# Redesigning a helical minibinder for an archaeal GxxExxY protein

The target, an archaeal GxxExxY protein: MAEHDLYPDIKVWLEKYLRDKYKGYQIETTFETHKRALDMVLRERNIRLEEAIDLSIKIDILGILKRKEAIRLVFIEVKDKPLTLKDLGQLWGYTQLINPLESFLLSSSGLGSLSHILNVLKREDLLRYGRKMERFMKVAKWDIKRKCIDYSTLVPKL

The starting binder, 91 residues long: MSEVLKEVSKALDVLSKSSDLDPEFNKWFVKQVKIVLKRIDRLLKKGLDSEKLEELAKILKAMNENYEKMIEVSKELEEEEEEEEEEEEES

Predicted starting complex, target first:
């Protein structure tokens, strides 16, 4: 199954996840940002985020949460191969720069060598982001059959 | 302002060391630094804002530190692989 074949189900999962977790927000999820720059997708929706202005970055799946004047973003990067440190590094940079509310790195093939780094070498500190490094990226296997993340693989643990 | 310049200088030092790494990490880090530099340029054109410059300095600091951690982890993995190869040759 190709990587982009996963997007519709992950988008649906994300929409439900955000509606359940963030009551009172208007929620949109999209994978337009897989092929189109983040700033263009936001501009089309009349969303102005200073940290995203003129950024030509692409994110596989984007969540947008709105409440009054508040805008929050959620990032998901999707792989169909086992995860590596390079996959983490690529998403981490965008995550630190934009400071989204949540940032997920998912693979249908599981954590791969990144599992060893996070769980054996105990390097969950590589997942930290935010102005005060107060947030954590989330890494997990995507369960194709159940159409949700595999929480037993989730790092960091809840 | 001086905090931003300190972190830009640090990023250049990290880049000078990146020849020993996977080229994709180097290319990726260069791209991240360029994004921050473009943000600094835009901020200067809109008028200096010390609070926003301080934020950019913190972003650069986090990027420099995280990239250095990834270098460290990559070397740890190489050391594990070398030890495993030596054990296989001995057995």
């Amino acid at each position: 199954m190709a990587e982009h074949d996963l997007y519709p189900d992950i988008k649906v999962w994300l929409e439900k996840y955000l509606r359940d977790k963030y009551k009172g927000y208007q929620i949109e999820t999209t994978f337009e940002t897989h092929k189109r720059a983040l700033d263009m997708v936001l501009r089309e929706r009349n969303i102005r985020l200073e940290e995203a202005i003129d950024l030509s970055i692409k994110i596989d799946i984007l969540g947008i949460l709105k409440r009054k004047e508040a805008i929050r973003l959620v990032f998901i990067e999707v792989k169909d191969k086992p995860l590596t440190l390079k996959d983490l590094g690529q998403l981490w940079g965008y995550t630190q720069l934009i400071n989204p509310l949540e940032s997920f790195l998912l693979s249908s093939s599981g954590l791969g060598s990144l599992s060893h780094i996070l769980n054996v070498l105990k390097r969950e500190d590589l997942l930290r982001y935010g102005r005060k490094m107060e947030r954590f990226m989330k890494v997990a296997k995507w369960d194709i059959k159940r159409k949700c993340i595999d929480y037993s693989t989730l790092v960091p643990k809840l | 302002m001086s905090e931003v310049l300190k972190e830009v200088s640090k990023a250049l030092d990290v880049l000078s060391k990146s020849s020993d790494l996977d080229p994709e990490f180097n290319k990726w880090f260069v791209k991240q630094v360029k994004i921050v530099l473009k943000r600094i340029d835009r901020l200067l054109k809109k008028g200096l804002d010390s609070e926003k410059l301080e934020e950019l300095a913190k972003i650069l600091k986090a990027m420099n530190e995280n990239y250095e951690k990834m270098i460290e982890v990559s070397k740890e993995l190489e050391e594990e692989e070398e030890e495993e190869e030596e054990e296989e040759e001995e057995s």

The site centres on a target helix carrying L85, K86, G89, W92, G93, Y94 and L97. On one side lies the stretch from R48 to I57, and on the other the region from H116 to R131. The binder meets this surface mainly with its second and third helices.

Every structure and outcome here is computed by a model, not measured. Each design is built on the current lead, initially the starting binder, and compared with it. Replacements are always in the binder.

## 1. What does I35L do?

I35, on helix 2, rests against target L97.

Prediction: The interface improves, and this design becomes the current lead. L35 reaches target L55 and Y94 as well as L97, while binder K38 and R39 settle against L55. Leucine branches farther from the backbone than isoleucine, which probably suits this hydrophobic patch well enough to outweigh the loss of salt bridges to target E50 and D54.

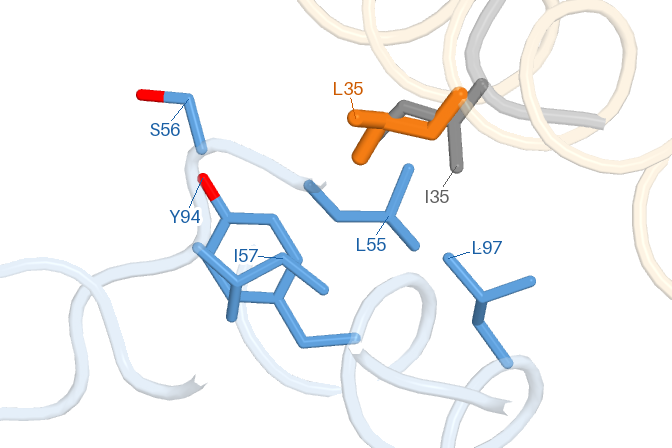
I35L near target L55, Y94 and L97, with the old side chain gray, the new one orange and target residues blue. Only one of the repeated predictions is pictured each time, with dashes for its possible hydrogen bonds; the discussion ignores those that don't recur across predictions.

## 2. How do R39L, I59Y and N66L fare together?

R39, on helix 2, lies against target E51, L55 and L97 and hydrogen-bonds to the L97 backbone. On helix 3, I59 touches target L97 and N66 touches W92.

Prediction: The interface deteriorates sharply. The binder shifts, with L39 against target D54 and L55, Y59 still on L97, and L66 on G89 and W92. Hydrogen bonds to target L97, Y94 and G89 disappear. Removing polar side chains may contribute, but no single replacement can be blamed.

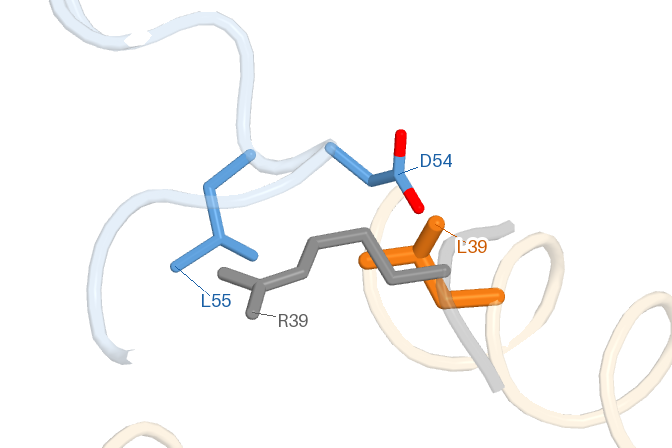
R39L near target D54 and L55, with the old binder overlaid on the new pose.

## 3. What happens with M63F?

M63, on helix 3, sits against target W92 and G93.

Prediction: The interface deteriorates. F63 keeps both neighbours and adds target Q96, but binder Q32 loses its hydrogen bond to G89, and L35 leaves L55. A rigid ring may fit this close approach between helices less comfortably than flexible methionine.

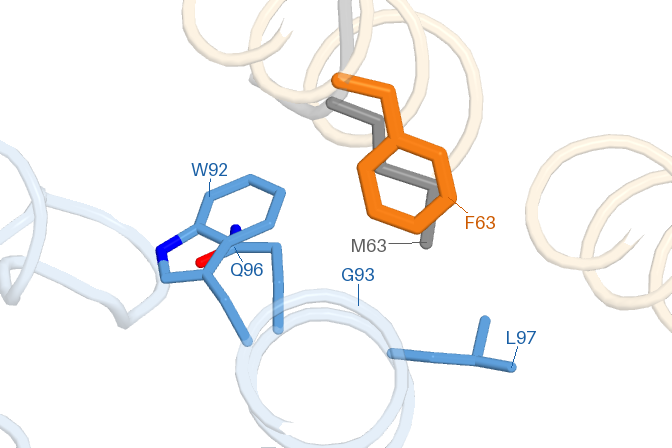
M63F beside target W92, G93, Q96 and L97.

## 4. Does N66Q make a difference?

N66 leans on target W92.

Prediction: The interface is essentially unchanged, so the current lead stays. Q66, one carbon longer, also touches target L126 and hydrogen-bonds to its backbone. The loss of the bond between binder Q32 and target G89 may offset that gain.

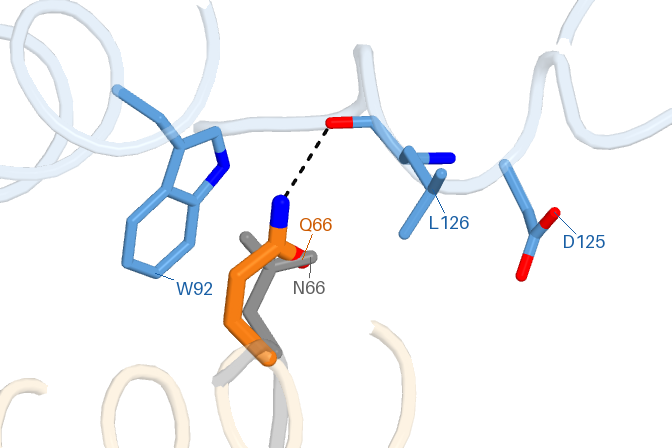
N66Q with target W92, D125 and L126.

## 5. What about Q32N?

Q32, on helix 2, lies over target G93 and hydrogen-bonds to the backbone of G89.

Prediction: Little changes, and the replacement is not kept. The shorter N32 stays on G93 without the hydrogen bond, suggesting that this bond is dispensable.

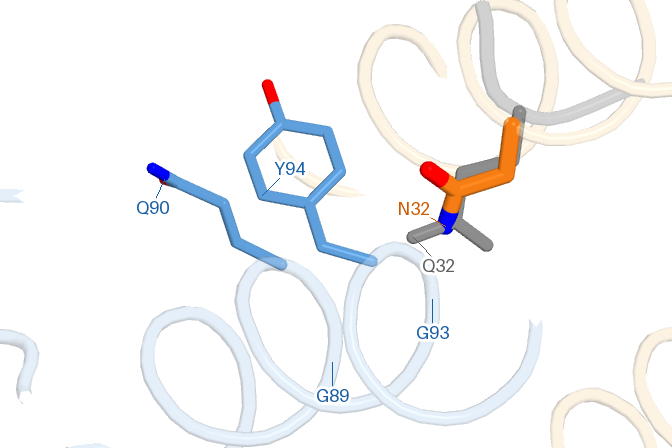
Q32N facing target G89, Q90, G93 and Y94.

## 6. What follows from D22F, V73P and E80Q?

D22, in a loop, forms a salt bridge with target K86. On helix 3, V73 contacts target L85, I117 and R123, and E80 hydrogen-bonds to H116.

Prediction: The interface deteriorates severely, and the model cannot place the binder with confidence. Proline is a plausible culprit, since it lacks the backbone hydrogen a helix needs, but D22F also removes a charge pairing and the effects cannot be separated.

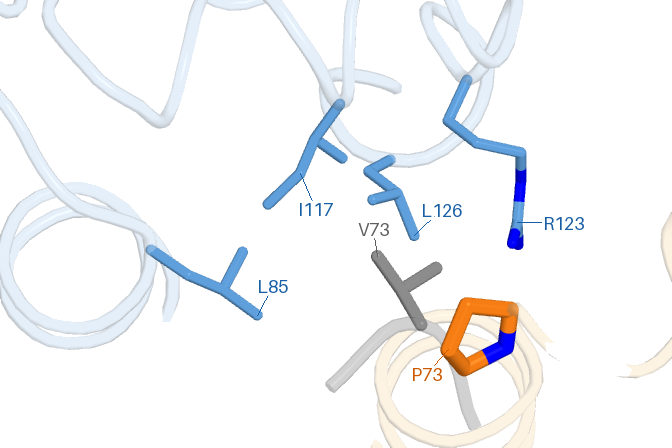
V73P with target L85, I117, R123 and L126.

## 7. How does R42Y compare?

R42, on helix 2, touches target I53 and pairs with E50, but also sits near the positive charge of R48.

Prediction: The interface holds level, leaving the current lead in place. Y42 keeps I53 and hydrogen-bonds to R48. Relief from charge repulsion may roughly balance the lost salt bridge.

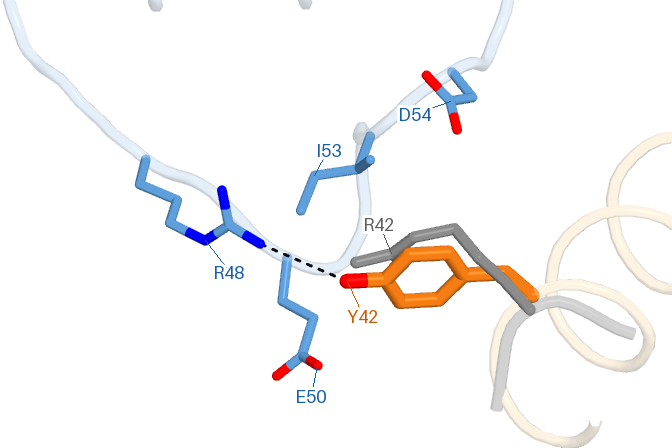
R42Y among target R48, E50, I53 and D54.

## 8. What do F25L, N26E and N66Q do together?

On helix 2, F25 rests on target L85 and K86, while N26 has no consistent partner. N66 touches target W92.

Prediction: There is no clear change, and none is kept. L25 touches only L85, E26 finds no steady contact, and Q66 again bonds to the backbone of target L126. As with N66Q alone, that bond brings no net gain.

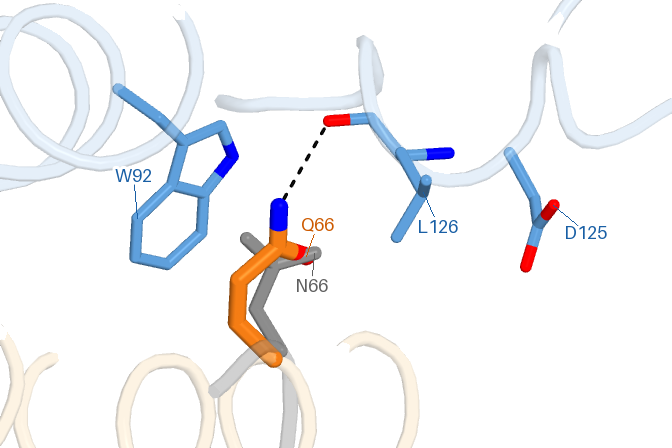
N66Q beside target W92, D125 and L126.

## 9. What is the effect of F25E?

The F25 ring lies against target L85 and K86.

Prediction: The interface stays about the same, as does the current lead. E25 makes no lasting contact, even with the oppositely charged K86. The ring apparently contributes little.

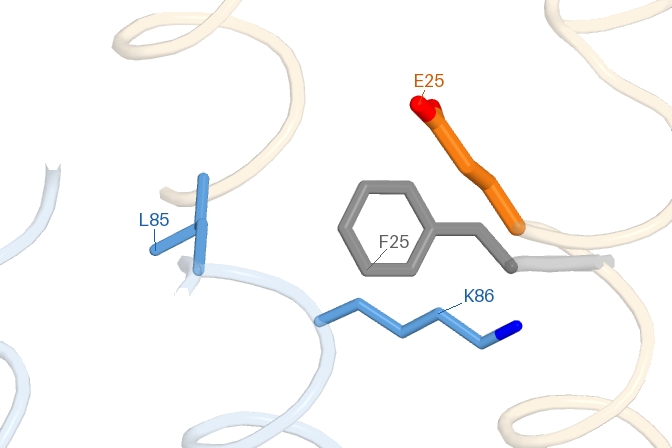
F25E near target L85 and K86.

## 10. How do F25H, V36A and E80I fare?

F25 contacts target L85 and K86. V36, on helix 2, only grazes target L97, and E80 hydrogen-bonds to H116.

Prediction: This design's interface deteriorates greatly. H25 keeps only K86, A36 still grazes L97, and I80 brushes H116 and L121 without a hydrogen bond. Binder R39 and V73 also lose hold of target L55 and L85, respectively. These modest shifts do not readily explain so large a drop.

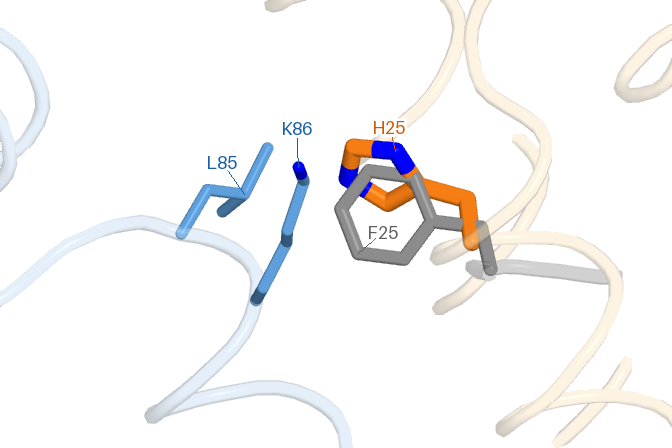
F25H with target L85 and K86.

## 11. What comes of W28V, R42Y and N66Q?

W28, on helix 2, covers target G89 and Q90. R42 sits by target R48, E50 and I53, and N66 touches W92.

Prediction: The interface improves, and all three pass into the current lead. V28 lies against target K86 and Q90, Y42 hydrogen-bonds to R48, and Q66 bonds to the L126 backbone. Binder R39 trades its backbone partner from target L97 to E50.

R42Y and N66Q were each neutral alone, which hints that the smaller valine helps the helices settle together. W28V is never tested alone, however, so the gain belongs to the combination.

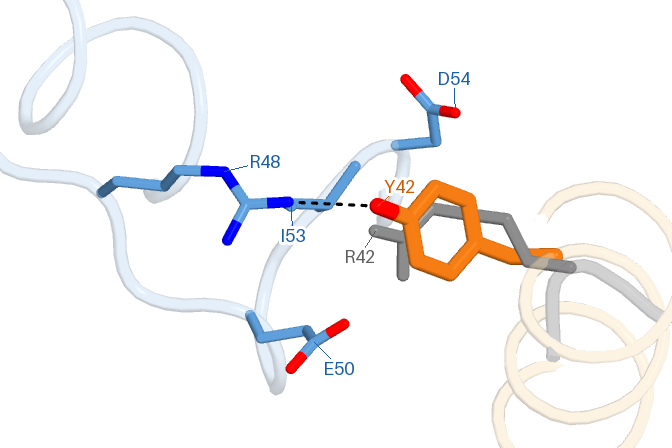
R42Y beside target R48, E50, I53 and D54.

## 12. What do K69R, S74Q and E80W change?

All three lie on helix 3. K69 pairs with target D125 and touches L126, S74 skims L85, and E80 hydrogen-bonds to H116.

Prediction: The interface is no better or worse, and the design is set aside. R69 loses the salt bridge and approaches the like-charged target R123, Q74 still skims L85, and W80 lies against H116. Added packing by binder V73 and L77 may compensate for the lost polar contacts.

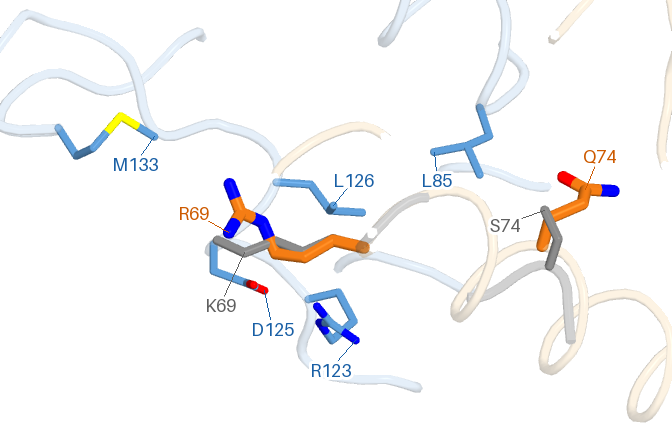
K69R and S74Q with target L85, R123, D125, L126 and M133.

## 13. Does E24D matter?

E24, on helix 2, rests against target K86 and forms a salt bridge with it.

Prediction: The interface is unaffected, and E24 stays. D24 makes the same contacts, probably because the flexible lysine can reach either acid.

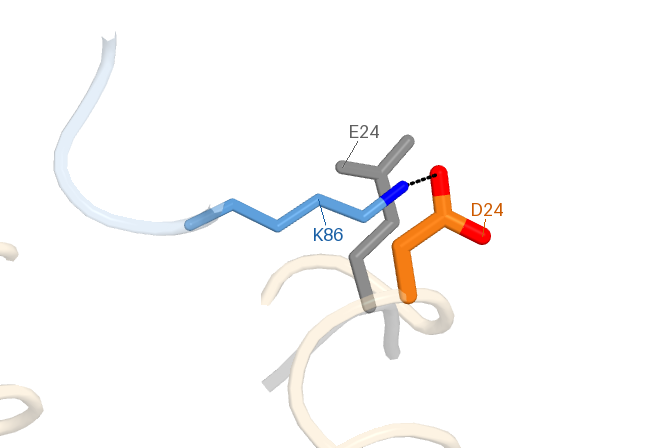
E24D next to target K86.

## 14. What does Q32N do alongside V28?

Q32 still touches target G93 and bonds to the G89 backbone.

Prediction: Again the interface barely moves, and Q32 stays. N32 keeps G93 and gives up the bond, while binder V28 gains contact with G89, perhaps making up the difference.

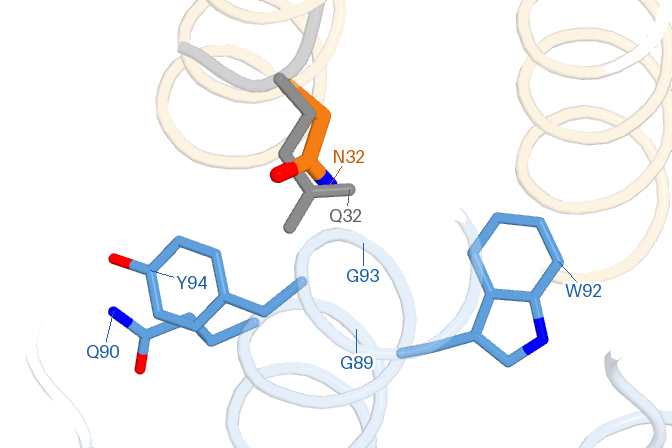
Q32N with target G89, Q90, W92, G93 and Y94.

## 15. What happens with F29L?

F29, on helix 2, has no regular contact with the target.

Prediction: No real change results, and F29 is retained. L29 also stays clear of the target, and the small gains and losses of contact elsewhere seem to cancel.

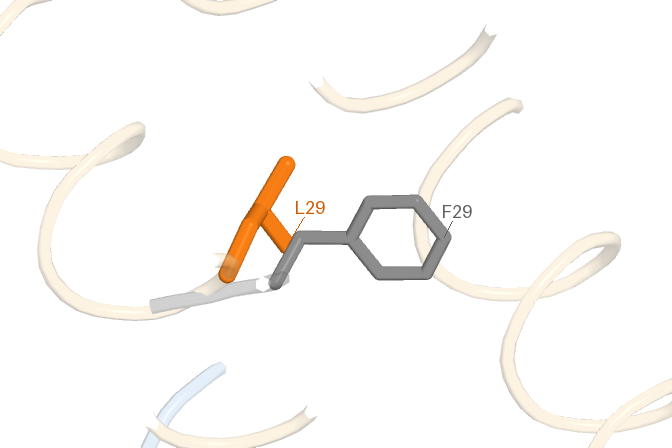
F29L, with no target residue near enough to show.

## 16. How do Q32N, R39Q and E55G combine?

Q32 contacts target G89 and G93. R39 lies against target E51 and L55 and bonds to the E50 backbone. E55, on helix 3, pairs with target R131.

Prediction: The interface remains comparable, and the current lead stands. N32 keeps both contacts this time, G55 loses the salt bridge, and Q39 preserves the packing while bonding to the backbones of E50 and E51. Position 39 may need polar reach more than positive charge.

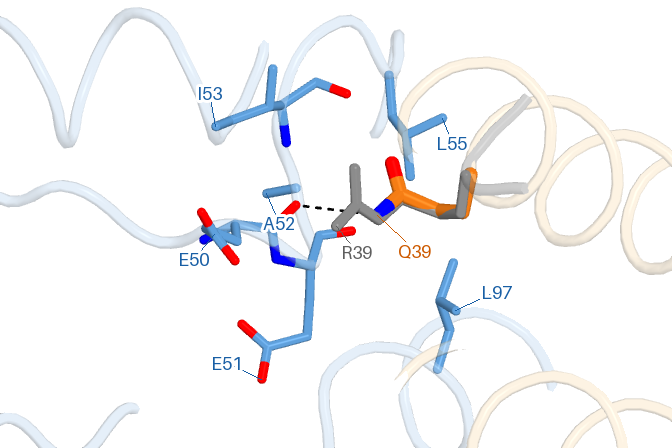
R39Q near target E50, E51, I53, L55 and L97.

## 17. What does F25L do by itself?

F25 still rests on target L85 and K86.

Prediction: The interface improves, making this design the current lead. L25 has only glancing contact with either residue, but binder V28 now reaches target G89, and Y42 hydrogen-bonds to E50. Less bulk may let helix 2 seat better. F25L brought no gain in design 8, nor did F25E in design 9, so any benefit probably depends on the surrounding residues.

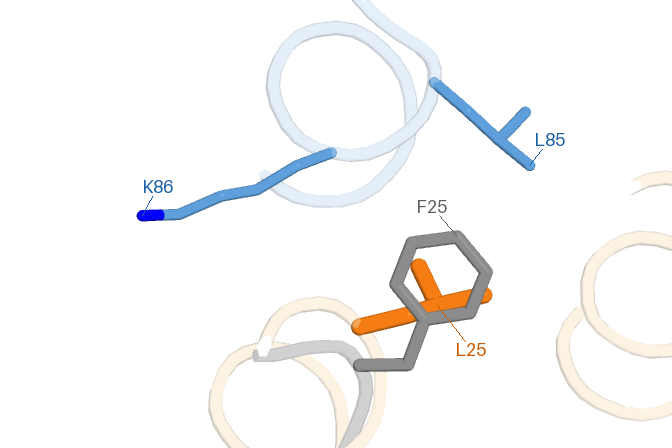
F25L beside target L85 and K86.

## 18. What does Q32N do alongside L25?

Q32 sits over target G93, bonded to the G89 backbone.

Prediction: The interface comes out much the same, and Q32 stays. N32 touches only G93, binder Y42 loses its bond to target E50, and V73 gains L85. Either amide seems acceptable here.

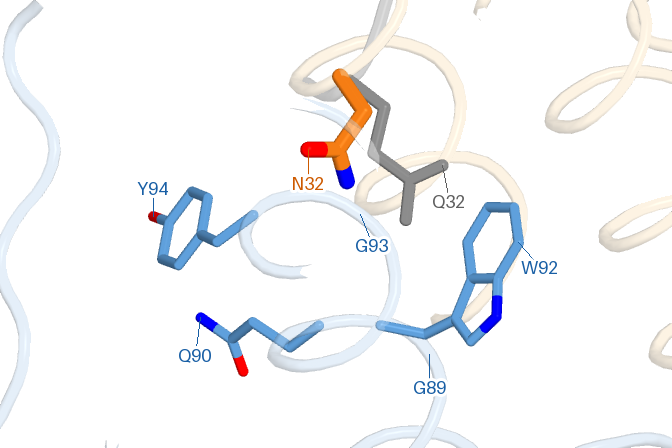
Q32N near target G89, Q90, W92, G93 and Y94.

## The resulting binder

Design 17 is the best overall, carrying F25L, W28V, I35L, R42Y and N66Q. Its modelled interface is confident and much improved over the start.

Its sequence: MSEVLKEVSKALDVLSKSSDLDPELNKVFVKQVKLVLKRIDYLLKKGLDSEKLEELAKILKAMNEQYEKMIEVSKELEEEEEEEEEEEEES

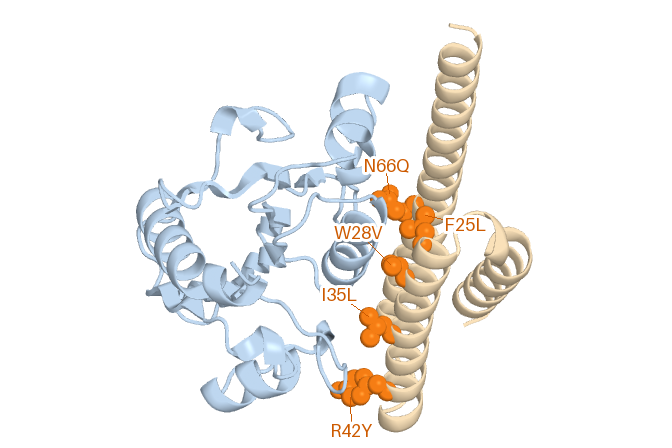
The final complex, with the target pale blue, the binder pale orange and the replaced side chains as orange spheres.

## What this target wants

The predictions favor a hydrophobic centre in which shape matters more than size. Binder position 35 does well with leucine, nestled among target L55, I57, Y94 and L97. Position 63 prefers methionine to phenylalanine against target W92 and G93. Binder M70, V73 and L77 extend the packing across target L85, G89 and I117. Near target K86, the favored design has smaller aliphatic residues, leucine at 25 and valine at 28.

Around that centre, the model favors polar side chains that reach the target backbone: arginine or glutamine at 39 for target E50, either amide at 32 near G89, and glutamine at 66 for L126. Tyrosine at 42 covers target I53 without placing a positive charge beside R48. Binder E24, E55 and K69 pair with target K86, R131 and D125, though these edge positions tolerate the changes tried.

The predictions argue against phenylalanine at 63 and, less certainly because they come with other replacements, proline within helix 3 and leucines at 39 and 66. Extra contacts alone do not reliably improve this modelled interface.